Biochemist: The target is Mycoplasma transcription antitermination protein NusB: METSSSAIWKRRVSVVQVIYSELITDQDFSKIDLSDQRDNWIDFENKIFDNYLNNKHKYISLVESYLKSNWSLERLNTLCASILLEAISEFYVFKTPVKVLITESVKTAKNYCDENEYRIVNRVLEDFLKNEAVNT

The starting nanobody, numbered sequentially along its chain, is: EVQLVESGGGLVQPGGSLRLSCTTSTSLSGPSLMGWYRQAPGKQRELVASISTFGLAFYADSMKGRFTISRDNARNTVFLEMNNLTTEDTAVYYCNAVYQRSLYRRRDYWGQGTQVTVSS

Predicted starting complex, target first:
């Protein structure tokens, strides 16, 4: 029901948190009952997360391809990677406007990541979305 | 490095309850994931429950409804409430803490284990 930017941002954060949990679990996430975790999700969160799961390794490769030479997936904080993966998935599912995705994802990164890391989130998303806007 | 301090195991009658706790040693940041595994004699160690820093809990199917995992991030402590215990729950229960700084940089820490014995 709530459609304010704060409410939608919280829905994005919820997806980021589940992506993070998926990345850190040593269990086959497809076999884990997630109904309790997804009880309050609507179509927005469900489609973003399901698309992420179906394209996980592709999107991880995309993140890696946009990292500068002094950064790597071994160095990038897992939570910052989760923010990028949510944003990439959301873009492909909903074509959320570039400025909205960047603004909301950097807001999330400022809450969870240090200054060097949220600047990386900003740069990776800018480069990804610039390339995808041209090619789409 | 990181040490885990477990408590709460012991002997209990069928139908009884136990509460396990586990605290990680002090660090600047808390674990990404904390959880409980168990190993009965002659069996492989199996997940009982785990919980992420964001409070998302994962249960093995057979534990759901009887066991509840929770964590106190401020104290780096995880709890397992075990209810309606049966002899099939007899095992050594191990606390696990996961620190995953990046996608490919993971460190798992394990407690020494605490015995839970359910018998009449």
């Amino acid at each position: 029901m709530e459609t304010s930017s704060s409410a939608i941002w919280k829905r994005r954060v919820s997806v980021v948190q589940v992506i993070y949990s998926e990345l850190i679990t040593d269990q086959d996430f497809s076999k884990i009952d997630l109904s309790d975790q997804r009880d309050n999700w609507i179509d927005f969160e469900n489609k973003i997360f399901d698309n992420y799961l179906n394209n996980k390794h592709k999107y991880i490769s995309l993140v890696e391809s946009y990292l500068k030479s002094n950064w790597s997936l071994e160095r990038l904080n897992t939570l910052c990677a989760s923010i990028l993966l949510e944003a990439i998935s959301e873009f492909y599912v909903f074509k959320t406007p570039v400025k909205v995705l960047i603004t909301e994802s950097v807001k999330t990164a400022k809450n969870y990541c240090d200054e060097n890391e949220y600047r990386i989130v900003n740069r990776v998303l800018e480069d990804f979305l610039k390339n995808e806007a041209v090619n789409t | 490095e990181v040490q885990l301090v477990e408590s709460g195991g012991g002997l209990v009658q069928p139908g009884g309850s136990l509460r396990l706790s586990c605290t990680t040693s002090t660090s600047l940041s808390g674990p990404s994931l904390m959880g409980w595994y168990r190993q009965a004699p002659g069996k492989q160690r199996e997940l009982v429950a785990s919980i992420s820093t964001f409070g998302l809990a994962f249960y093995a199917d057979s534990m759901k409804g009887r066991f509840t995992i929770s964590r106190d991030n401020a104290r780096n402590t995880v709890f397992l409430e075990m209810n309606n215990l049966t002899t099939e729950d007899t095992a050594v229960y191990y606390c696990n803490a996961v620190y995953q700084r990046s996608l490919y940089r993971r460190r798992d820490y394990w407690g020494q284990g605490t015995q839970v014995t359910v018998s009449s």

Structural biologist: All structures and effects described here come from a computational model and remain unverified by experiment.

Biochemist: With Phe54Ile + Leu56Ile + Phe58Arg + Ser102His, would the binder be expected to hold the target more firmly?

Structural biologist: No, far less firmly. In the starting binder, CDR2 residues Phe54, Leu56 and Phe58 pack against target residues including Tyr20, Val18 and Phe29, respectively, while Ser102 in CDR3 hydrogen-bonds to the target backbone. The variant has no reliable placement, so I can only infer that disturbing so much packing, and introducing a charge there, is costly. The start remains our reference.

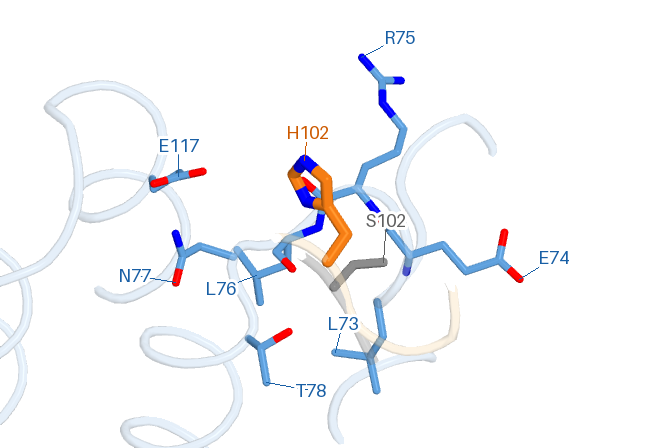
Ser102His near target Glu74 and Thr78, with the old side chain gray, the new one orange and target residues blue. In every panel, a dashed line is a polar contact in that particular model; the text follows the consensus of the predictions, so the two can differ.

Biochemist: Is Ser102Thr + Tyr104Ala predicted to strengthen or weaken binding?

Structural biologist: Neither; predicted binding stays about the same. In CDR3, Thr102 trades serine's hydrogen bonds for packing against target Arg75 and Leu76. Ala104 loses tyrosine's contact with target Leu73 but pairs its backbone with that of Glu74, and binder Arg101 gains salt bridges to target Asp114 and Glu117. Gains and losses seem to cancel, and the reference stands.

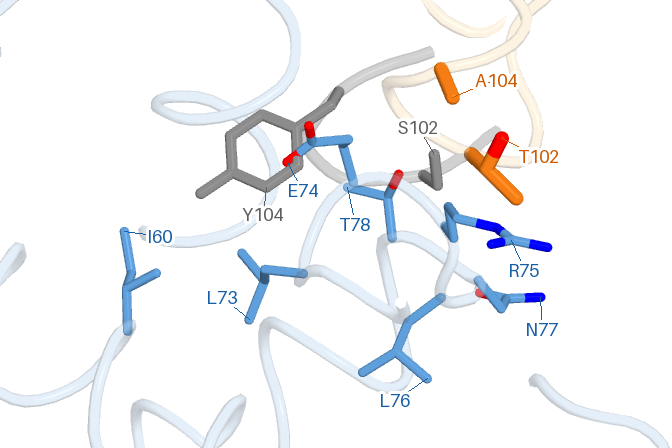
Ser102Thr + Tyr104Ala beside target Leu73, Glu74, Arg75 and Leu76.

Biochemist: Is Leu56Pro + Ala57Thr + Arg101Ile + Arg106Thr modelled as better, worse or the same for binding?

Structural biologist: Far worse, so we drop it. Ile101 lacks the backbone hydrogen bond Arg101 makes with target Thr78, and Thr106 loses arginine's bond to the backbone of target Ile24. Pro56 shifts from target Val18 to Gln17, while Thr57 keeps its backbone bond to Gln37. Loosening CDR3 is a plausible cause, though no substitution is isolated.

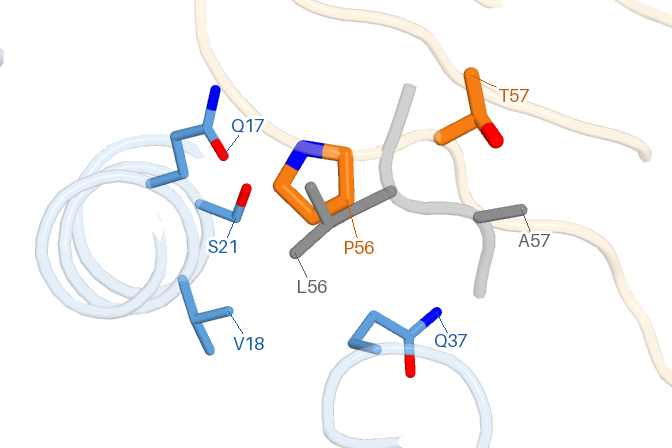
Leu56Pro + Ala57Thr near target Gln17, Val18 and Gln37.

Biochemist: What does Gln100Asn + Tyr104Ala do to the computed strength of the complex?

Structural biologist: It strengthens it, giving a new reference. Asn100 still packs on target Ile24, but hydrogen-bonds to Thr78 through its side chain, where glutamine used its backbone. Ala104 again pairs with the backbone of target Glu74, and binder Arg101's salt bridges reappear, although Ser102 loses hydrogen bonds. Both variants with Ala104 show this rearrangement, suggesting that removing the ring lets CDR3 settle differently.

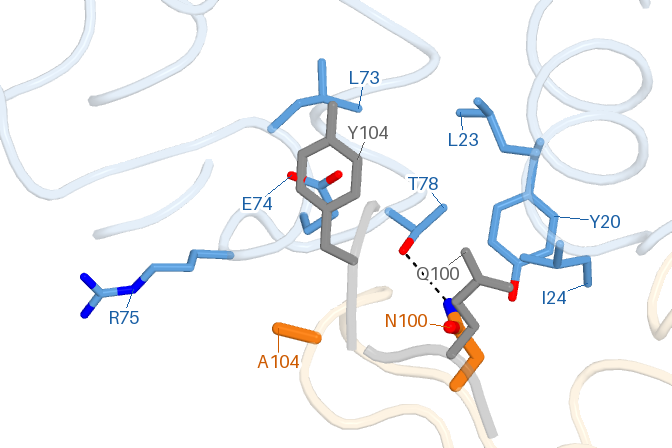
Gln100Asn + Tyr104Ala with target Ile24, Glu74 and Thr78.

Biochemist: Would you label Ser32Asn + Thr53Ile + Ala57Lys + Ser102Thr a predicted gain, loss or neutral change in binding?

Structural biologist: A gain, and it becomes the reference. Asn32 in CDR1 keeps the hydrogen bond to target Tyr20 and adds packing there. Thr102, with its extra methyl, touches target Leu76 as well as Arg75. Lys57 retains the backbone bond to target Gln37, and position 53 still has no lasting contact. The added packing may help, but the credit is shared.

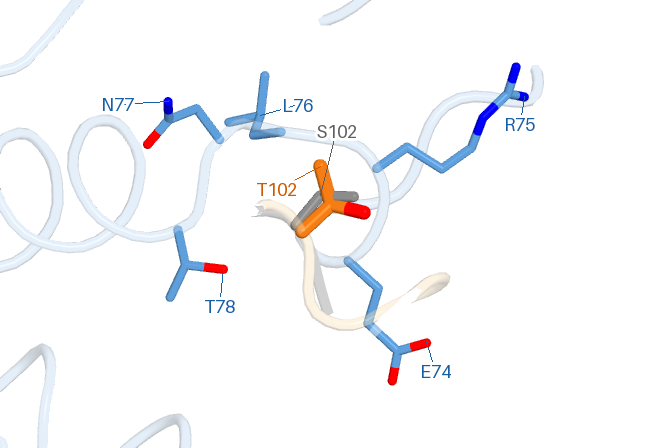
Ser102Thr beside target Arg75 and Leu76.

Biochemist: Would Leu33Ile + Lys57Arg + Asn100Ser + Arg101Glu give a firmer predicted hold?

Structural biologist: No, a weaker one, and we discard it. Glu101 keeps the backbone bonds to target Thr78, but loses the salt bridges and puts a negative charge near target Glu117. Ser100 only grazes Thr78, and Ile33 loses target Thr25. Arg57 gains a salt bridge to target Asp36, apparently too little to compensate.

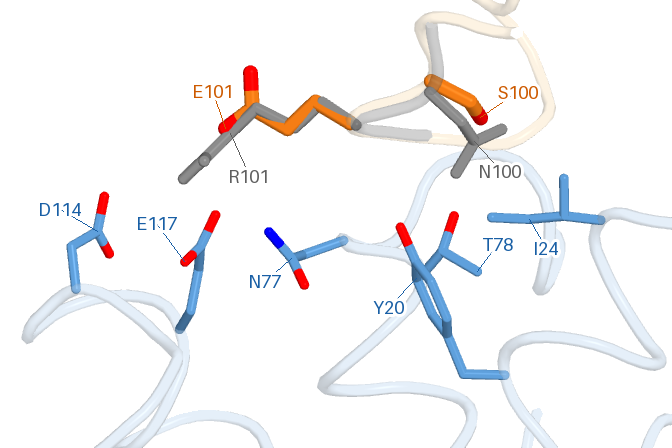
Arg101Glu + Asn100Ser near target Thr78, Asp114 and Glu117.

Biochemist: Does the model expect Gly55Asn + Asn100Met to strengthen or weaken binding?

Structural biologist: To weaken it, so the reference stays. Met100 packs against target Ile24 and Thr78 but gives up asparagine's hydrogen bond, and binder Asn32 stops packing on target Tyr20. Position 55 in CDR2 has no stable contact either way. Replacing glycine could strain that loop, but the contacts cannot show this.

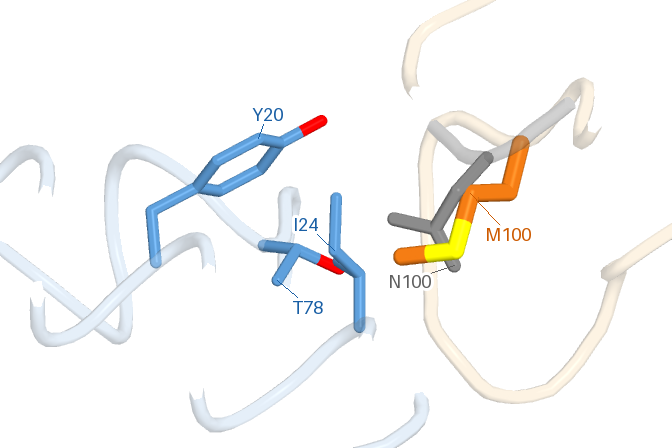
Asn100Met with target Tyr20, Ile24 and Thr78.

Biochemist: How does Ser52Asn + Asn100Met compare with the reference in predicted binding: better, worse or the same?

Structural biologist: Worse, and it is set aside. In CDR2, Asn52 hydrogen-bonds to target Ser21, which serine only brushes, and binder Ile53 takes over packing on target Tyr20 from Asn32. Met100 again exchanges a hydrogen bond for packing. That exchange may be unfavorable in this background, though methionine is not tested alone.

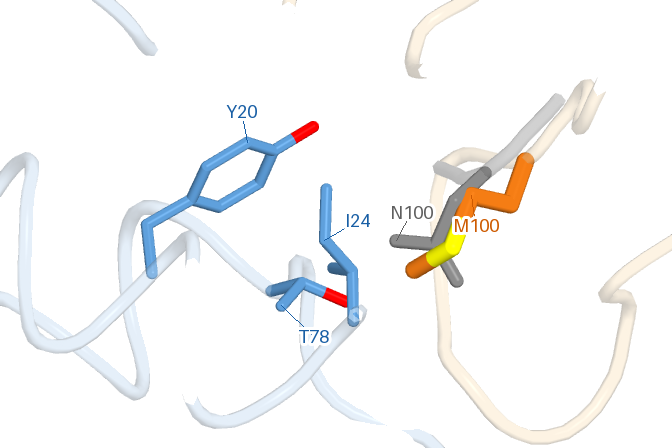
Asn100Met beside target Ile24 and Thr78.

Biochemist: What is the predicted effect of Phe58Leu + Arg105Ser on the complex's strength?

Structural biologist: Nothing notable, so neither is kept. Leu58 holds on to target Phe29 and Ile32, exchanging the ring's contacts with Ser21, Leu34 and Gln37 for Thr25 and Gln27. Binder Leu56 now packs on target Ser21 and Phe29, perhaps compensating for the smaller neighbor. Position 105 in CDR3 stays clear of the target.

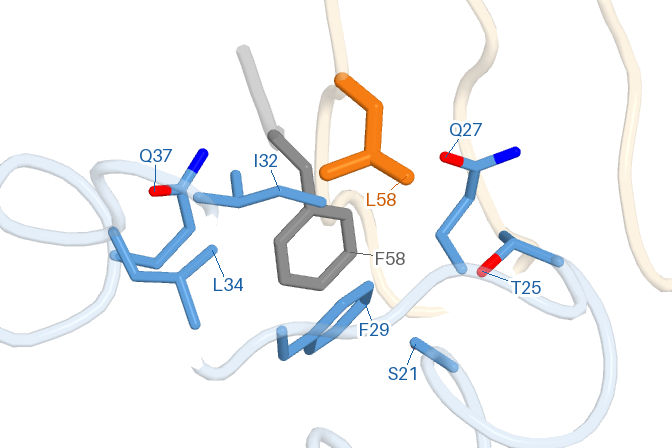
Phe58Leu among target Thr25, Gln27, Phe29 and Ile32.

Biochemist: For modelled binding, is Lys57Arg + Tyr59His a gain, a loss or neutral?

Structural biologist: Neutral, leaving the reference unchanged. Arg57 adds a salt bridge to target Asp36 while keeping the backbone bond to Gln37, but binder Leu56 loses target Val18. His59, like tyrosine, pairs with target Asp33 through the backbone, which may explain why this swap is tolerated.

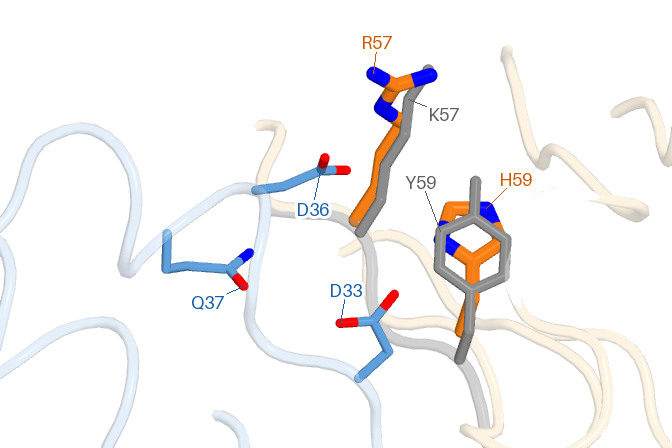
Tyr59His + Lys57Arg near target Asp33, Asp36 and Gln37.

Biochemist: Should we expect a firmer grip from Phe54Leu + Phe58Leu?

Structural biologist: No, the predicted grip is far weaker, and we keep both phenylalanines. Leu54 touches the same target residues as the ring, Gln17, Tyr20, Leu79 and Tyr112, while Leu58 retains only Phe29 and Gln37. Since Phe58Leu is tolerated alongside Arg105Ser, suspicion falls on position 54, or on losing both rings together. Leucine may reach the same neighbors without filling the space.

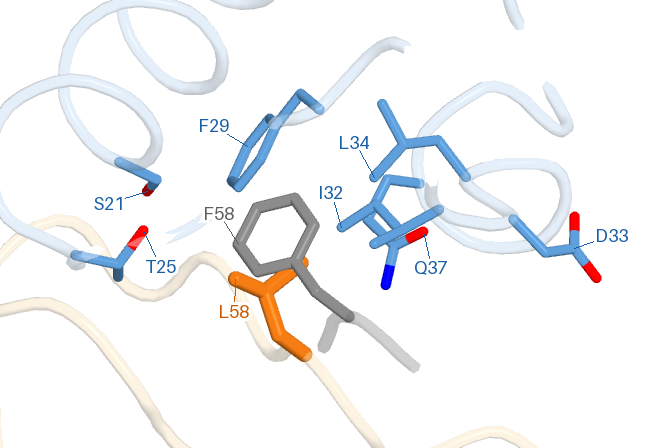
Phe58Leu with target Phe29, Ile32, Leu34 and Gln37.

Biochemist: Is Leu33Phe + Phe54Tyr + Tyr59Glu + Thr102Ala computed to strengthen or weaken binding?

Structural biologist: To weaken it greatly, so none is kept. Tyr54 retains only target Tyr112, suggesting that its hydroxyl fits this largely nonpolar site poorly. Glu59 loses the backbone pairing with target Asp33, possibly through charge repulsion. Phe33 swaps target Thr25 for Tyr20, and Ala102 no longer reaches target Leu76. Any of these could contribute.

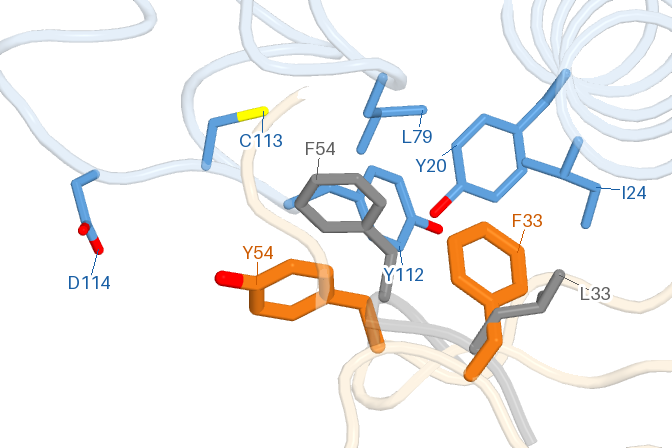
Phe54Tyr + Leu33Phe near target Tyr20, Ile24 and Tyr112, with the old binder overlaid on the new pose.

Biochemist: Does Leu56Val + Lys57Pro + Leu103Gly + Ala104Gly come out better, worse or the same in predicted binding?

Structural biologist: Far worse, and the reference stands. The binder shifts on the target. Pro57, which has no backbone amide hydrogen, loses the bond to target Gln37, and Val56 leaves target Gln17 and Val18. The glycines give up the backbone pairing with target Glu74, along with Leu103's packing on target Ile24 and Thr78. They probably leave CDR3 too flexible and too thin to grip.

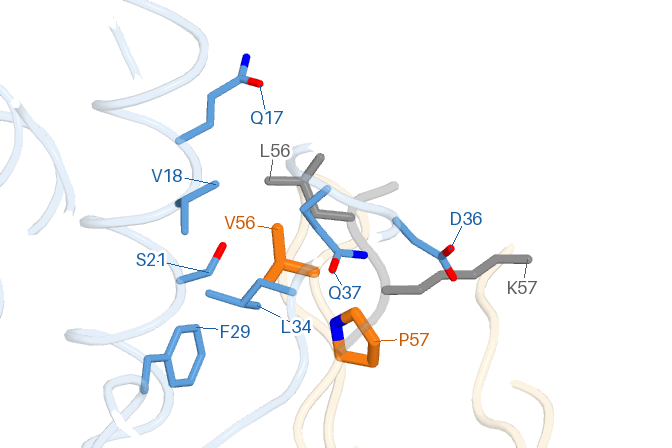
Leu56Val + Lys57Pro near target Gln17, Val18, Phe29 and Gln37.

Biochemist: What does Leu56Ile + Phe58Leu + Arg101Pro + Ala104Gly do to the modelled strength of the complex?

Structural biologist: It weakens it, so we drop it. Pro101 keeps a backbone bond to target Thr78 but cannot form arginine's salt bridges, and Gly104 again loses the pairing with target Glu74. Ile56 trades target Gln17 for Ser21, while Leu58 stays on target Phe29 and Ile32. The CDR3 losses look the likelier cause.

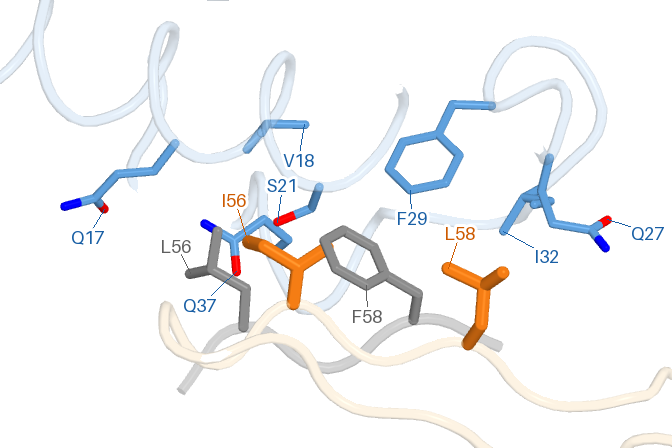
Phe58Leu + Leu56Ile with target Val18, Ser21, Phe29 and Ile32.

Biochemist: Is Pro31Phe + Ser52Asn + Tyr99Arg + Asn100Met a gain, a loss or neutral for predicted binding?

Structural biologist: A gain, making it the new reference. As before, Asn52 hydrogen-bonds to target Ser21, and Met100 replaces a hydrogen bond with packing on target Thr78. That pair alone fares worse, so the difference lies with adding Phe31 in CDR1 and Arg99 in CDR3. Neither position touches the target consistently, before or after. They may influence loop shape, but the contacts don't explain the improvement.

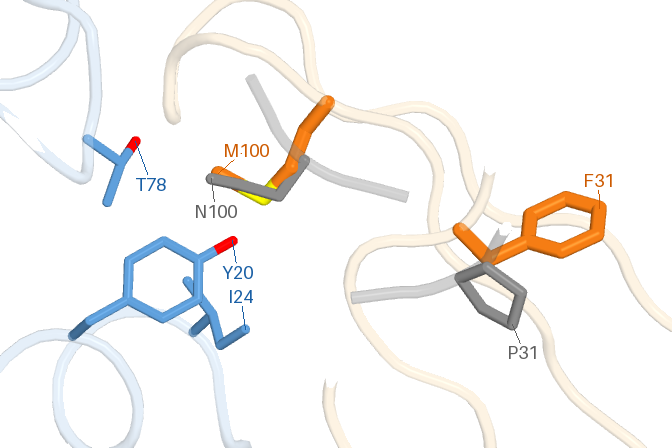
Asn100Met + Pro31Phe, with target Tyr20, Ile24 and Thr78.

Biochemist: With Ser50Ala + Met100Leu, is the binder predicted to hold on more firmly?

Structural biologist: No, about as firmly as before, so we keep the reference. Ala50 in CDR2 loses only a marginal contact with target Thr25. Leu100 gives up target Thr78 but still packs on Ile24, suggesting that either nonpolar side chain serves in this background.

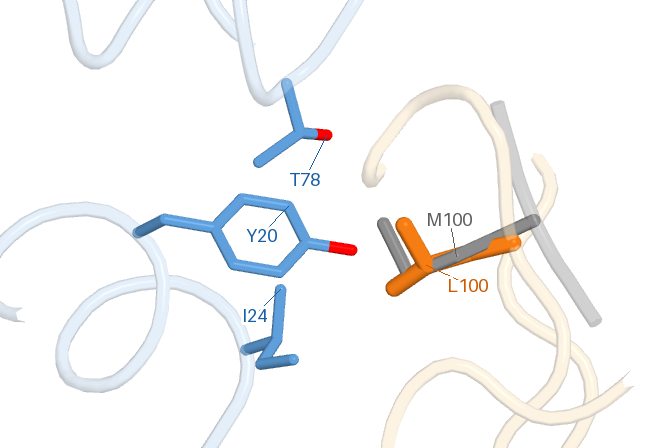
Met100Leu beside target Ile24 and Thr78.

Biochemist: Which design is best overall?

Structural biologist: The current reference, predicted to bind far better than the start, with a confidently modelled interface. It carries Pro31Phe + Ser32Asn + Ser52Asn + Thr53Ile + Ala57Lys + Tyr99Arg + Gln100Met + Ser102Thr + Tyr104Ala, and its sequence is: EVQLVESGGGLVQPGGSLRLSCTTSTSLSGFNLMGWYRQAPGKQRELVASINIFGLKFYADSMKGRFTISRDNARNTVFLEMNNLTTEDTAVYYCNAVRMRTLARRRDYWGQGTQVTVSS

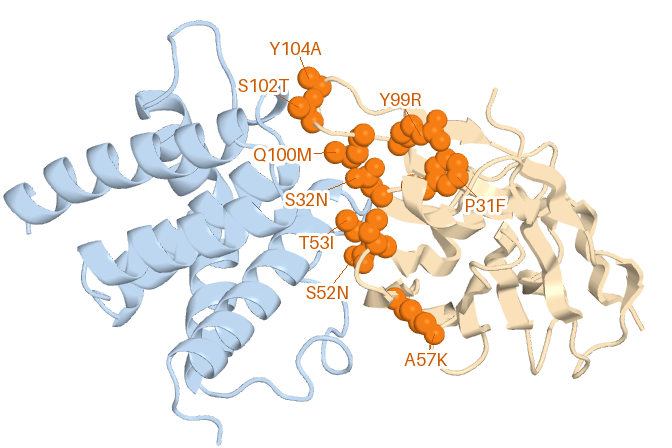
The final complex, with the target pale blue, the binder pale orange and side chains that differ from the start as orange spheres.

Biochemist: What does this target want from a binder?

Structural biologist: The predictions favor a nonpolar CDR2 face. That means Phe54 against target Gln17, Tyr20, Leu79 and Tyr112, leucine at 56, and Phe58 against target Phe29, where leucine is sometimes tolerated. Asn32 and Asn52 supply hydrogen bonds to target Tyr20 and Ser21, although Asn52 has no demonstrated benefit alone.

In CDR3, they favor Arg101 facing target Asp114 and Glu117, Thr102 against target Arg75 and Leu76, and Leu103 with a small Ala104 pairing their backbones with target Glu74. Position 100 covers target Ile24, with asparagine, methionine or leucine depending on the background, and Arg106 bonds to that residue's backbone.

They argue against replacing Phe54 or Arg101, placing acidic side chains near the target's acidic residues, and putting proline at 56 or 57 or glycine at 103 or 104. Those warnings all come from combined substitutions, so they are firmest where a pattern recurs, as at positions 54 and 101.